# Mutating a helical minibinder against a folate-pathway pyrophosphokinase

Target, 2-amino-4-hydroxy-6-hydroxymethyldihydropteridine pyrophosphokinase from Bacteroidota: MKETDVCILLGSNMGDREGVLQSAIAEIVKHCGTVSIQSSIYETEPWGFQGENDFLNQVIIIKTSLTPTELLHKLLEIEISLGRKRKNSSAYISRNIDLDILYYASMVVQTDVLSIPHPRLHLRRFTLVPLCELLPDFIHPVLQKSHSELLQTLDDSSPVKLFAKSFSI

Starting 67-residue binder: MYSEEELYDFLYYMAKILGEDDPEVIEDAEEFFKENYEDFKSKGLTPLEAAMESPKLFREWRRRKRR

Computed backbone of the complex, before any changes:
Amino acid sequence: MKETDVCILLGSNMGDREGVLQSAIAEIVKHCGTVSIQSSIYETEPWGFQGENDFLNQVIIIKTSLTPTELLHKLLEIEISLGRKRKNSSAYISRNIDLDILYYASMVVQTDVLSIPHPRLHLRRFTLVPLCELLPDFIHPVLQKSHSELLQTLDDSSPVKLFAKSFSI
Amino acid sequence: MYSEEELYDFLYYMAKILGEDDPEVIEDAEEFFKENYEDFKSKGLTPLEAAMESPKLFREWRRRKRR
Repeated sequence: MKETDVCILLGSNMGDREGVLQSAIAEIVKHCGTVSIQSSIYETEPWGFQGENDFLNQVIIIKTSLTPTELLHKLLEIEISLGRKRKNSSAYISRNIDLDILYYASMVVQTDVLSIPHPRLHLRRFTLVPLCELLPDFIHPVLQKSHSELLQTLDDSSPVKLFAKSFSI
Repeated sequence: MYSEEELYDFLYYMAKILGEDDPEVIEDAEEFFKENYEDFKSKGLTPLEAAMESPKLFREWRRRKRR
């Protein structure tokens, strides 16, 4: 079976944030592929919003036989499965967990439903910090810069602090 | 006829796919879903499959509605 390396960003800012991340990883293993490595969990304040809980973010690398579109399909199903029980009556849509494809190997994909590499990963410390933990020297296939270079030049000074270390050593 | 769960799921997926949580866009997406539900049903599409096929059609439908 041919398998492909994929980087996924997980985010949660409601309820049992760490528990939801763990549940999301379990669902990814069940439906999408095997986890090769997990970053530490990092905590950041919400961008531009007051009164919201701090975000927890984590990056994982999986090996999958799913195509980019099939993987997107599964990740969206996982999101709604984990979030449906938490409706916010003041909004139509609430999210308990965000799952985003950051990279699918070194592919560049642009469709009506999918952009790979993720179009904003290089603008966000909460994404680049865990990416630098796992893949400091990986070259962004469009920007042609490593994650270390992207982080060094990023004009985002928002604090990103370690919440929980990865168990993989 | 569609269920409330089908509508919620469609709107969730559309908001995520479009990267958009503007209430006006969500209201338009609800109207779009209602107008196209029988077509989705006739094709056997789940809410996710319908949402995955809809971004281009929804943008064009919205453009026409707002003229």

The target site was a helical face bearing Leu72, His73, Leu76, Glu77, Glu79 and Ile80, bordered by strand residues Asp98 and Asp100 and loop residues Arg84, Ile93, Arg95, Asp112 and Val113. The binder approached with its first and third helices. All structures and binding outcomes here were computed, and none was measured.

## Round 1: L48K/K56F

On binder helix 3, Leu48 rested against the target's His73, Leu76 and Glu77, while Lys56 grazed Asp112. Predicted affinity fell sharply. The model could not place the variant reliably; a charge on the greasy Leu76 surface may have been costly, though Phe56 could share the blame.

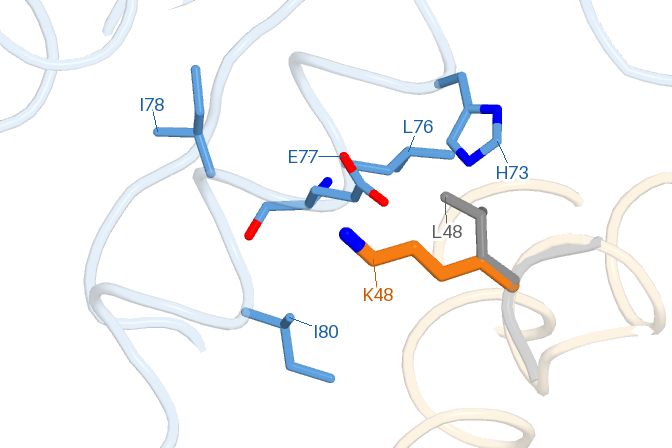
L48K overlaid on the earlier pose near His73, Leu76 and Glu77, with the old side chain gray, the new one orange and target residues blue. Each close-up shows one of several predicted models, with close polar atoms joined by dashes; the text follows the consensus of the predictions, so the two can differ.

## Round 2: I17L/E38D

Ile17, on binder helix 1, touched the target's Leu76 and Val113; Glu38, on helix 2, lay outside the interface. Predicted affinity increased, and both mutations were kept. Leu17 retained only Val113 and Asp38 made no lasting contact, so the contacts did not explain the gain.

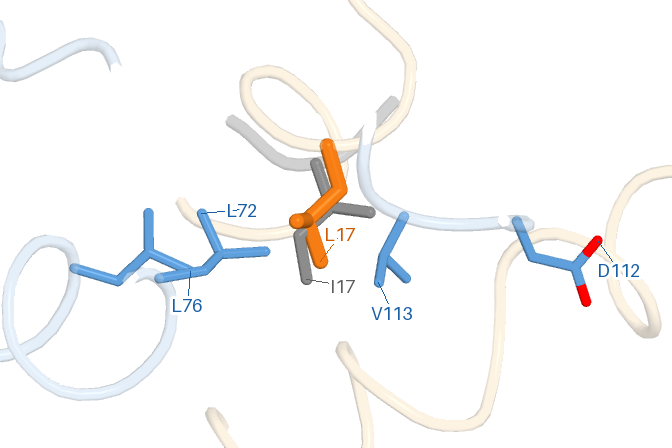
I17L beside target Leu76 and Val113.

## Round 3: Y12M

The binder's Tyr12 hydrogen-bonded to the target's Glu79, formed a backbone hydrogen bond with Arg95, and leaned on both and on Ile80. The variant was less likely to bind, by the model. Met12 held only Ile80, suggesting that nothing made up for the lost bonds.

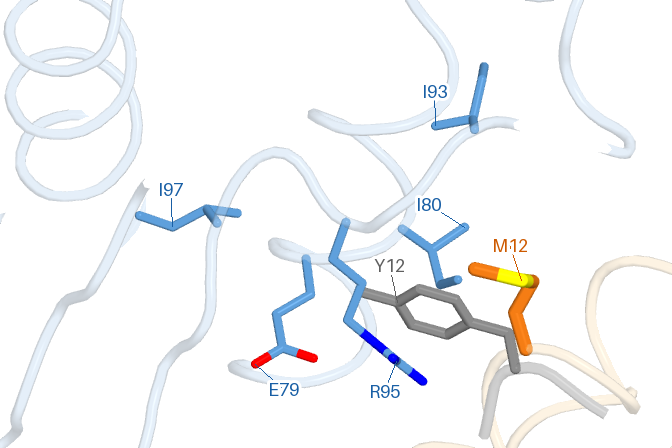
Y12M near target Glu79, Ile80 and Arg95.

## Round 4: A15S/V25T/R59K

Binder Ala15 brushed the target's Arg95, Arg59 brushed Asp112, and Val25 had no regular partner. Predicted affinity rose, making this the best design so far. Ser15 hydrogen-bonded to Arg95 while Thr25 and Lys59 stayed clear, but no single mutation could be credited.

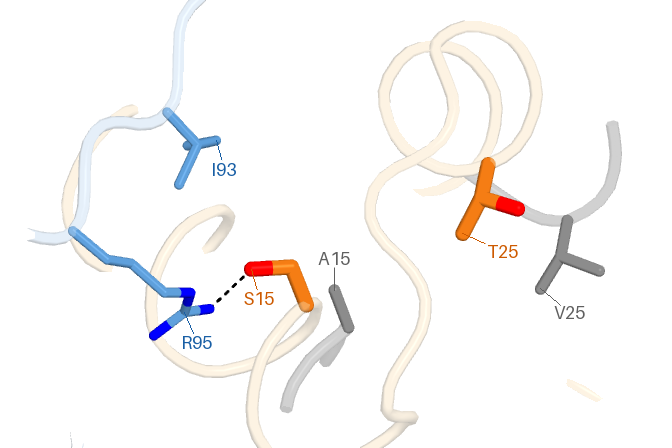
A15S and V25T with target Ile93 and Arg95.

## Round 5: E5W/S15D/K16N

Binder Glu5 skimmed the target's Arg84, Ser15 bonded to Arg95, and Lys16 formed salt bridges with Glu79, Asp98 and Asp100. The model judged binding far less likely. No trustworthy pose emerged, plausibly because the acidic cluster had lost its lysine and gained a nearby aspartate.

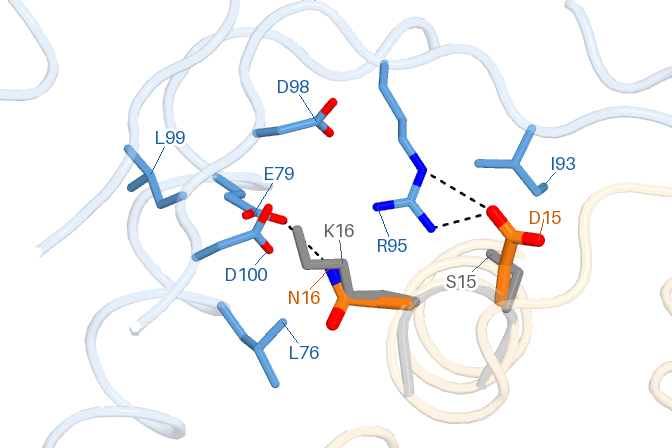
K16N and S15D near target Glu79, Arg95, Asp98 and Asp100.

## Round 6: E4K/E5L/K16M

Binder Glu4 and Glu5 lightly touched the target's Asn88 and Arg84, and Lys16 lay along Leu76 to reach the acidic cluster. Predicted affinity dropped steeply. The binder's placement was again uncertain. Methionine approximates lysine's length without its charge, hinting that the charge mattered, although the other mutations confounded this.

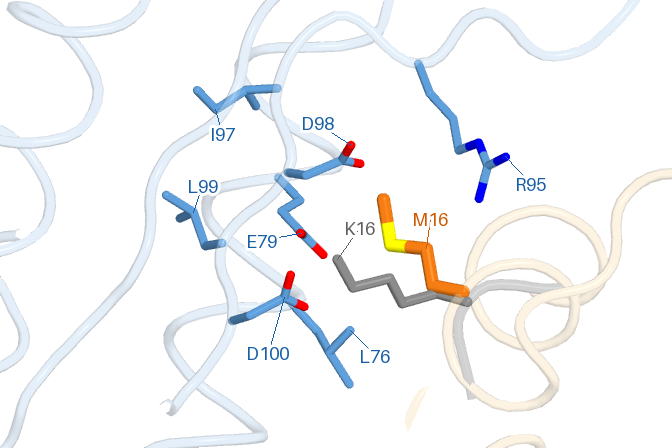
K16M facing target Glu79, Asp98 and Asp100.

## Round 7: Y13F/L17F

Binder Tyr13 covered the target's Leu76 and Ile80, and Leu17 met Val113. Predicted affinity decreased. Phe13 kept its contacts and Phe17 added Leu76, but binder Tyr12 stopped nestling against Glu79 and Ile80. The added bulk may have shifted helix 1.

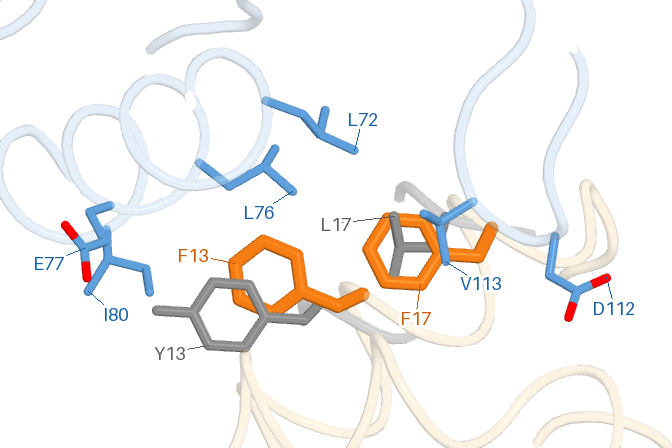
Y13F and L17F over target Leu76, Ile80 and Val113.

## Round 8: L11V/E53S

Binder Leu11 grazed the target's Ser90 and Ile93, while Glu53 made no persistent contact. Binding became less likely, by the model. Val11 and binder Ile26 now met Ile93, Ser53 stayed clear, and Lys56 left Asp112. Valine and serine both favor helices less than the residues they replaced, a possible cause.

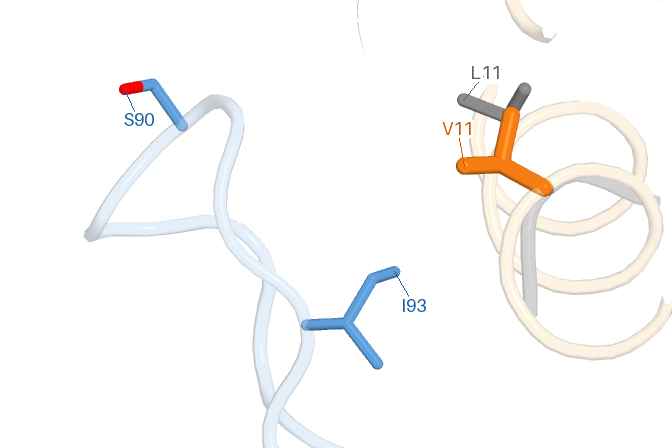
L11V beside target Ser90 and Ile93.

## Round 9: Y12F/M52R

Binder Tyr12 hydrogen-bonded to the target's Glu79 and Arg95, and Met52 sat against Leu72. There was a large decrease in predicted affinity. With no dependable complex to inspect, either the missing hydroxyl or a charge beside Leu72 could have been responsible.

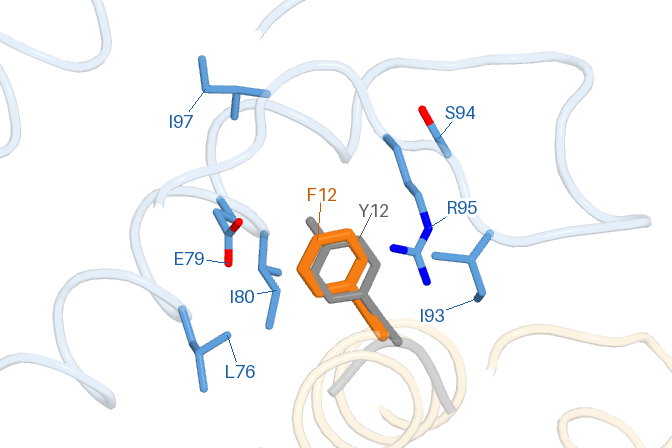
Y12F near target Glu79, Ile80 and Arg95.

## Round 10: Y12R/K56D

Binder Tyr12 spanned the target's Glu79, Ile80 and Arg95, while Lys56 lay against Asp112. The variant was much less likely to bind, by the model. Arg12 ended up near Arg95 and Asp56 near Asp112, so repulsion between like charges probably contributed.

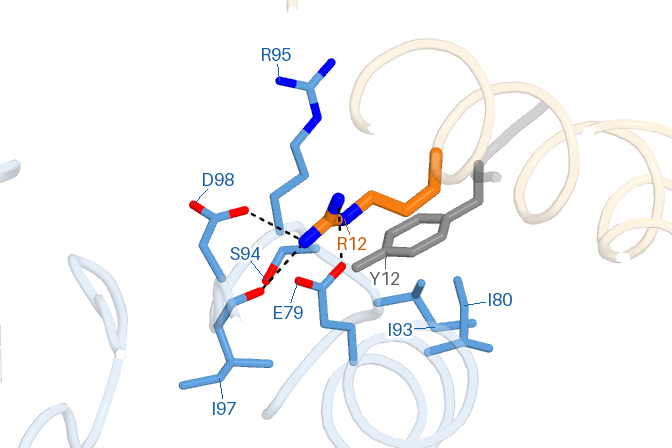
Y12R with target Glu79, Ile80 and Arg95.

## Round 11: Y12M/Y13A

Binder Tyr12 bonded to the target's Glu79 and Arg95, and neighboring Tyr13 covered Leu76 and Ile80. Predicted affinity increased, and the pair was carried forward. Met12 touched Ile80, Ile93 and Arg95, preserving the backbone hydrogen bond, while Ala13 just reached Leu76. Binder Leu11 and Ile26 gained Ile93, and Leu17 gained Leu76.

Y12M alone had lowered predicted affinity in round 3, so removing the second ring may have let the helix settle differently. The round 4 mutations were also present now and could have helped.

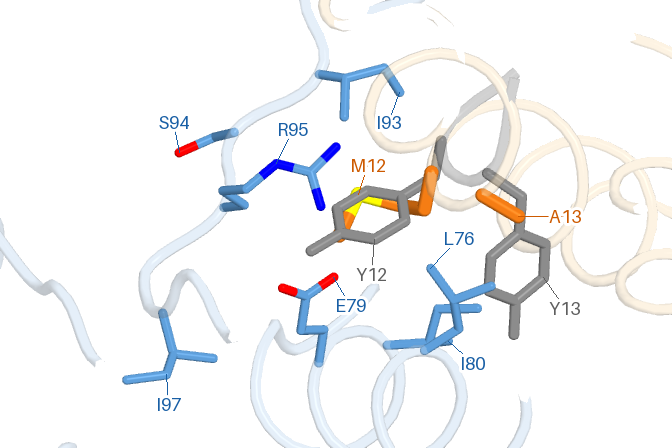
Y12M and Y13A against target Leu76, Ile80, Ile93 and Arg95.

## Round 12: D9I

Binder Asp9 touched the target's Ile80. Predicted affinity was essentially unchanged, and Asp9 stayed. Ile9 made the same contact, so a greasier side chain apparently added little.

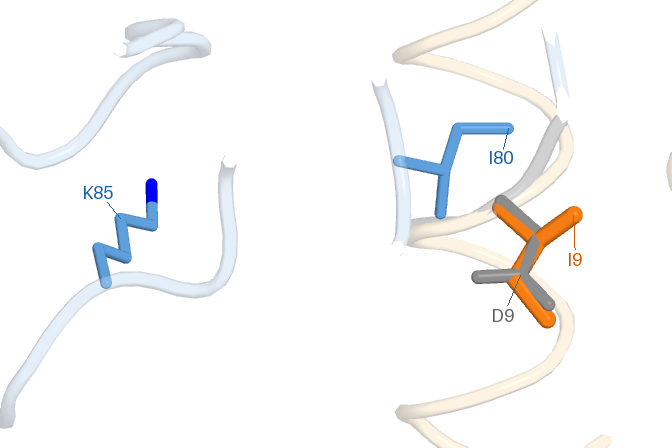
D9I near target Ile80 and Lys85.

## Round 13: E4K/L17I/L48E

Binder Glu4 was free of the target, Leu17 contacted Leu72, Leu76 and Val113, and Leu48 contacted His73, Leu76 and Glu77. Predicted affinity declined. Lys4 remained free, Ile17 kept only Val113, and Glu48 kept only the like-charged Glu77. Lost hydrophobic cover and repulsion were both plausible causes.

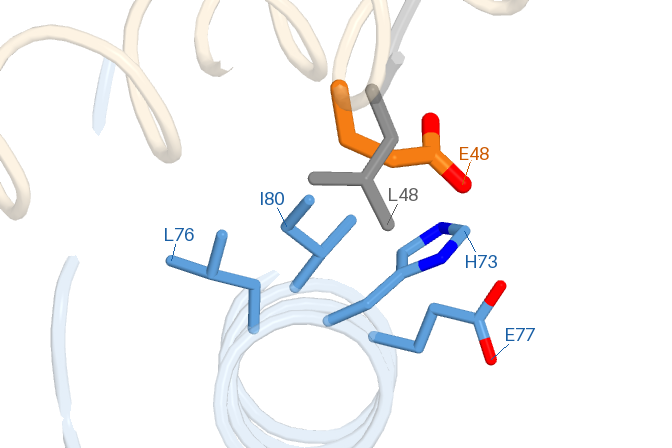
L48E near target His73, Leu76 and Glu77.

## Round 14: Y8G/K16Y

Binder Tyr8 lay on the target's Ile93, and Lys16 bridged the acidic cluster and hydrogen-bonded to the Leu99 backbone. The model rated binding less likely. Gly8 lost contact, and Tyr16 bonded to the Ile97 backbone but could form no salt bridges. Binder Met12 and Ser15 also lost their bonds to Arg95, suggesting a loosened helix 1.

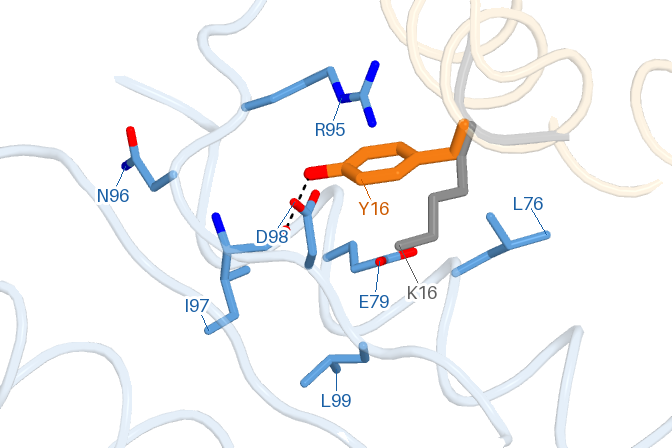
K16Y among target Glu79, Arg95, Ile97 and Asp98.

## Round 15: L48V

Binder Leu48 sat against the target's His73, Leu76 and Glu77. Predicted affinity went up, giving a new best design so far. Val48 kept the same partners, while binder Glu49 reached His73 and Glu5 formed a salt bridge with Arg84. The shorter side chain perhaps allowed a closer approach.

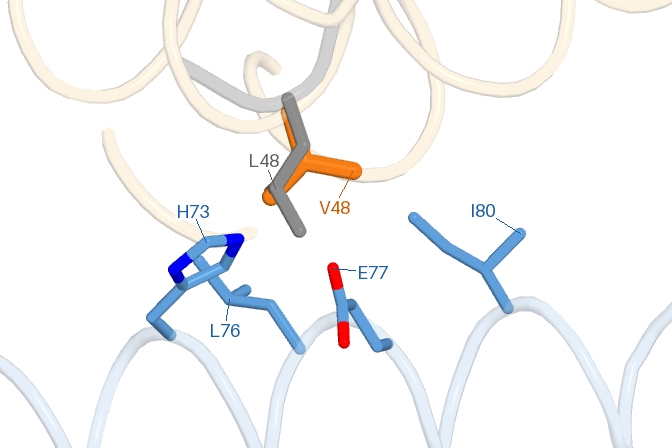
L48V against target His73, Leu76 and Glu77.

## Round 16: Y8F/L17A

Binder Tyr8 touched the target's Ile80, Arg84 and Ile93 and hydrogen-bonded to the Gly83 backbone; Leu17 covered Leu72, Leu76 and Val113. Predicted affinity decreased greatly. Phe8 kept the packing without the bond, Ala17 only skimmed Asp112 and Val113, and binder Val48 and Glu49 left His73. The missing hydroxyl and the vacated hydrophobic patch may both have counted.

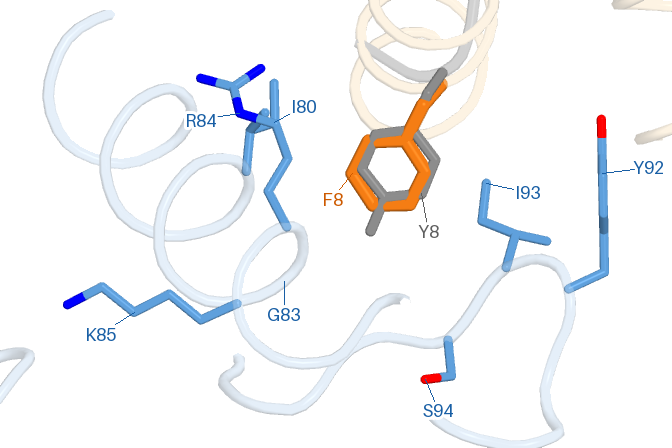
Y8F beside target Ile80, Gly83, Arg84 and Ile93.

## Round 17: E4Y

Binder Glu4 had no lasting partner on the target. Binding was about as likely as before, by the model, and the mutation was dropped. Tyr4 found no partner either, as expected of a position outside the interface.

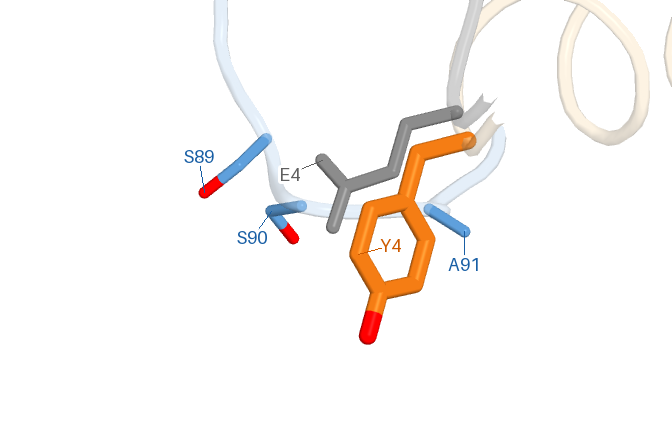
E4Y with target Ser89, Ser90 and Ala91.

## Round 18: S15A

Binder Ser15 hydrogen-bonded to the target's Arg95. Predicted affinity held about level, and serine was retained. Ala15 merely brushed Arg95, implying that the bond was worth little in this background.

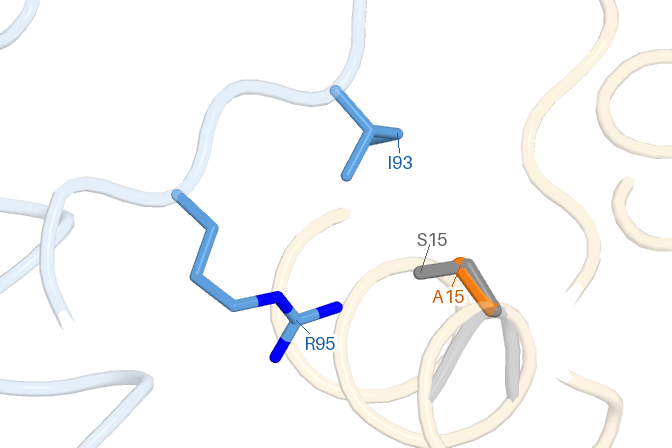
S15A near target Ile93 and Arg95.

## The final design

The best design overall came from round 15 and carried Y12M/Y13A/A15S/I17L/V25T/E38D/L48V/R59K. Its modelled interface was confident, and it was predicted to be far more likely to bind than the start.

Final sequence: MYSEEELYDFLMAMSKLLGEDDPETIEDAEEFFKENYDDFKSKGLTPVEAAMESPKLFKEWRRRKRR

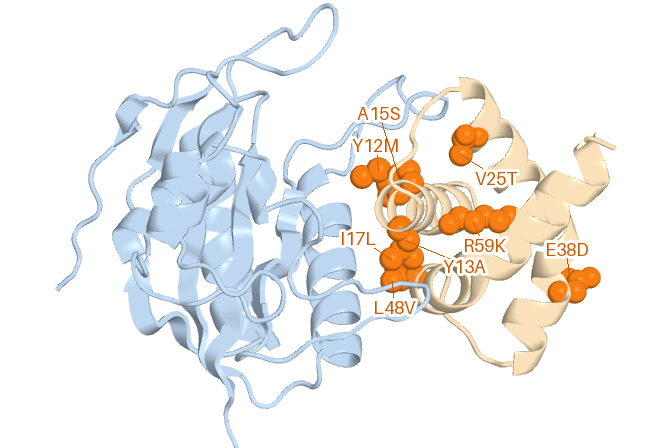
The final complex, with the target pale blue, the binder pale orange and side chains differing from the start as orange spheres.

## What this target wants

The predictions favored lysine at binder position 16, facing the target's Glu79, Asp98 and Asp100. Every variant lacking it lost predicted affinity, though each carried other mutations.

They also favored moderately sized hydrophobic side chains over the target's Leu72, Leu76 and Val113: leucine at binder position 17, valine at 48 and methionine at 52. Toward the target's Ile80, Ile93 and Arg95, they preferred binder Met12 when accompanied by a small residue at 13, with Tyr8 supplying a ring and a hydroxyl for the Gly83 backbone. Binder positions 4, 9 and 15 tolerated the single substitutions tried.

The models argued against charges at binder positions 48 and 52, against alanine or phenylalanine at 17, and against like charges beside the target's Glu77, Arg95 or Asp112. These warnings all came from combined mutations, so they remain inferences.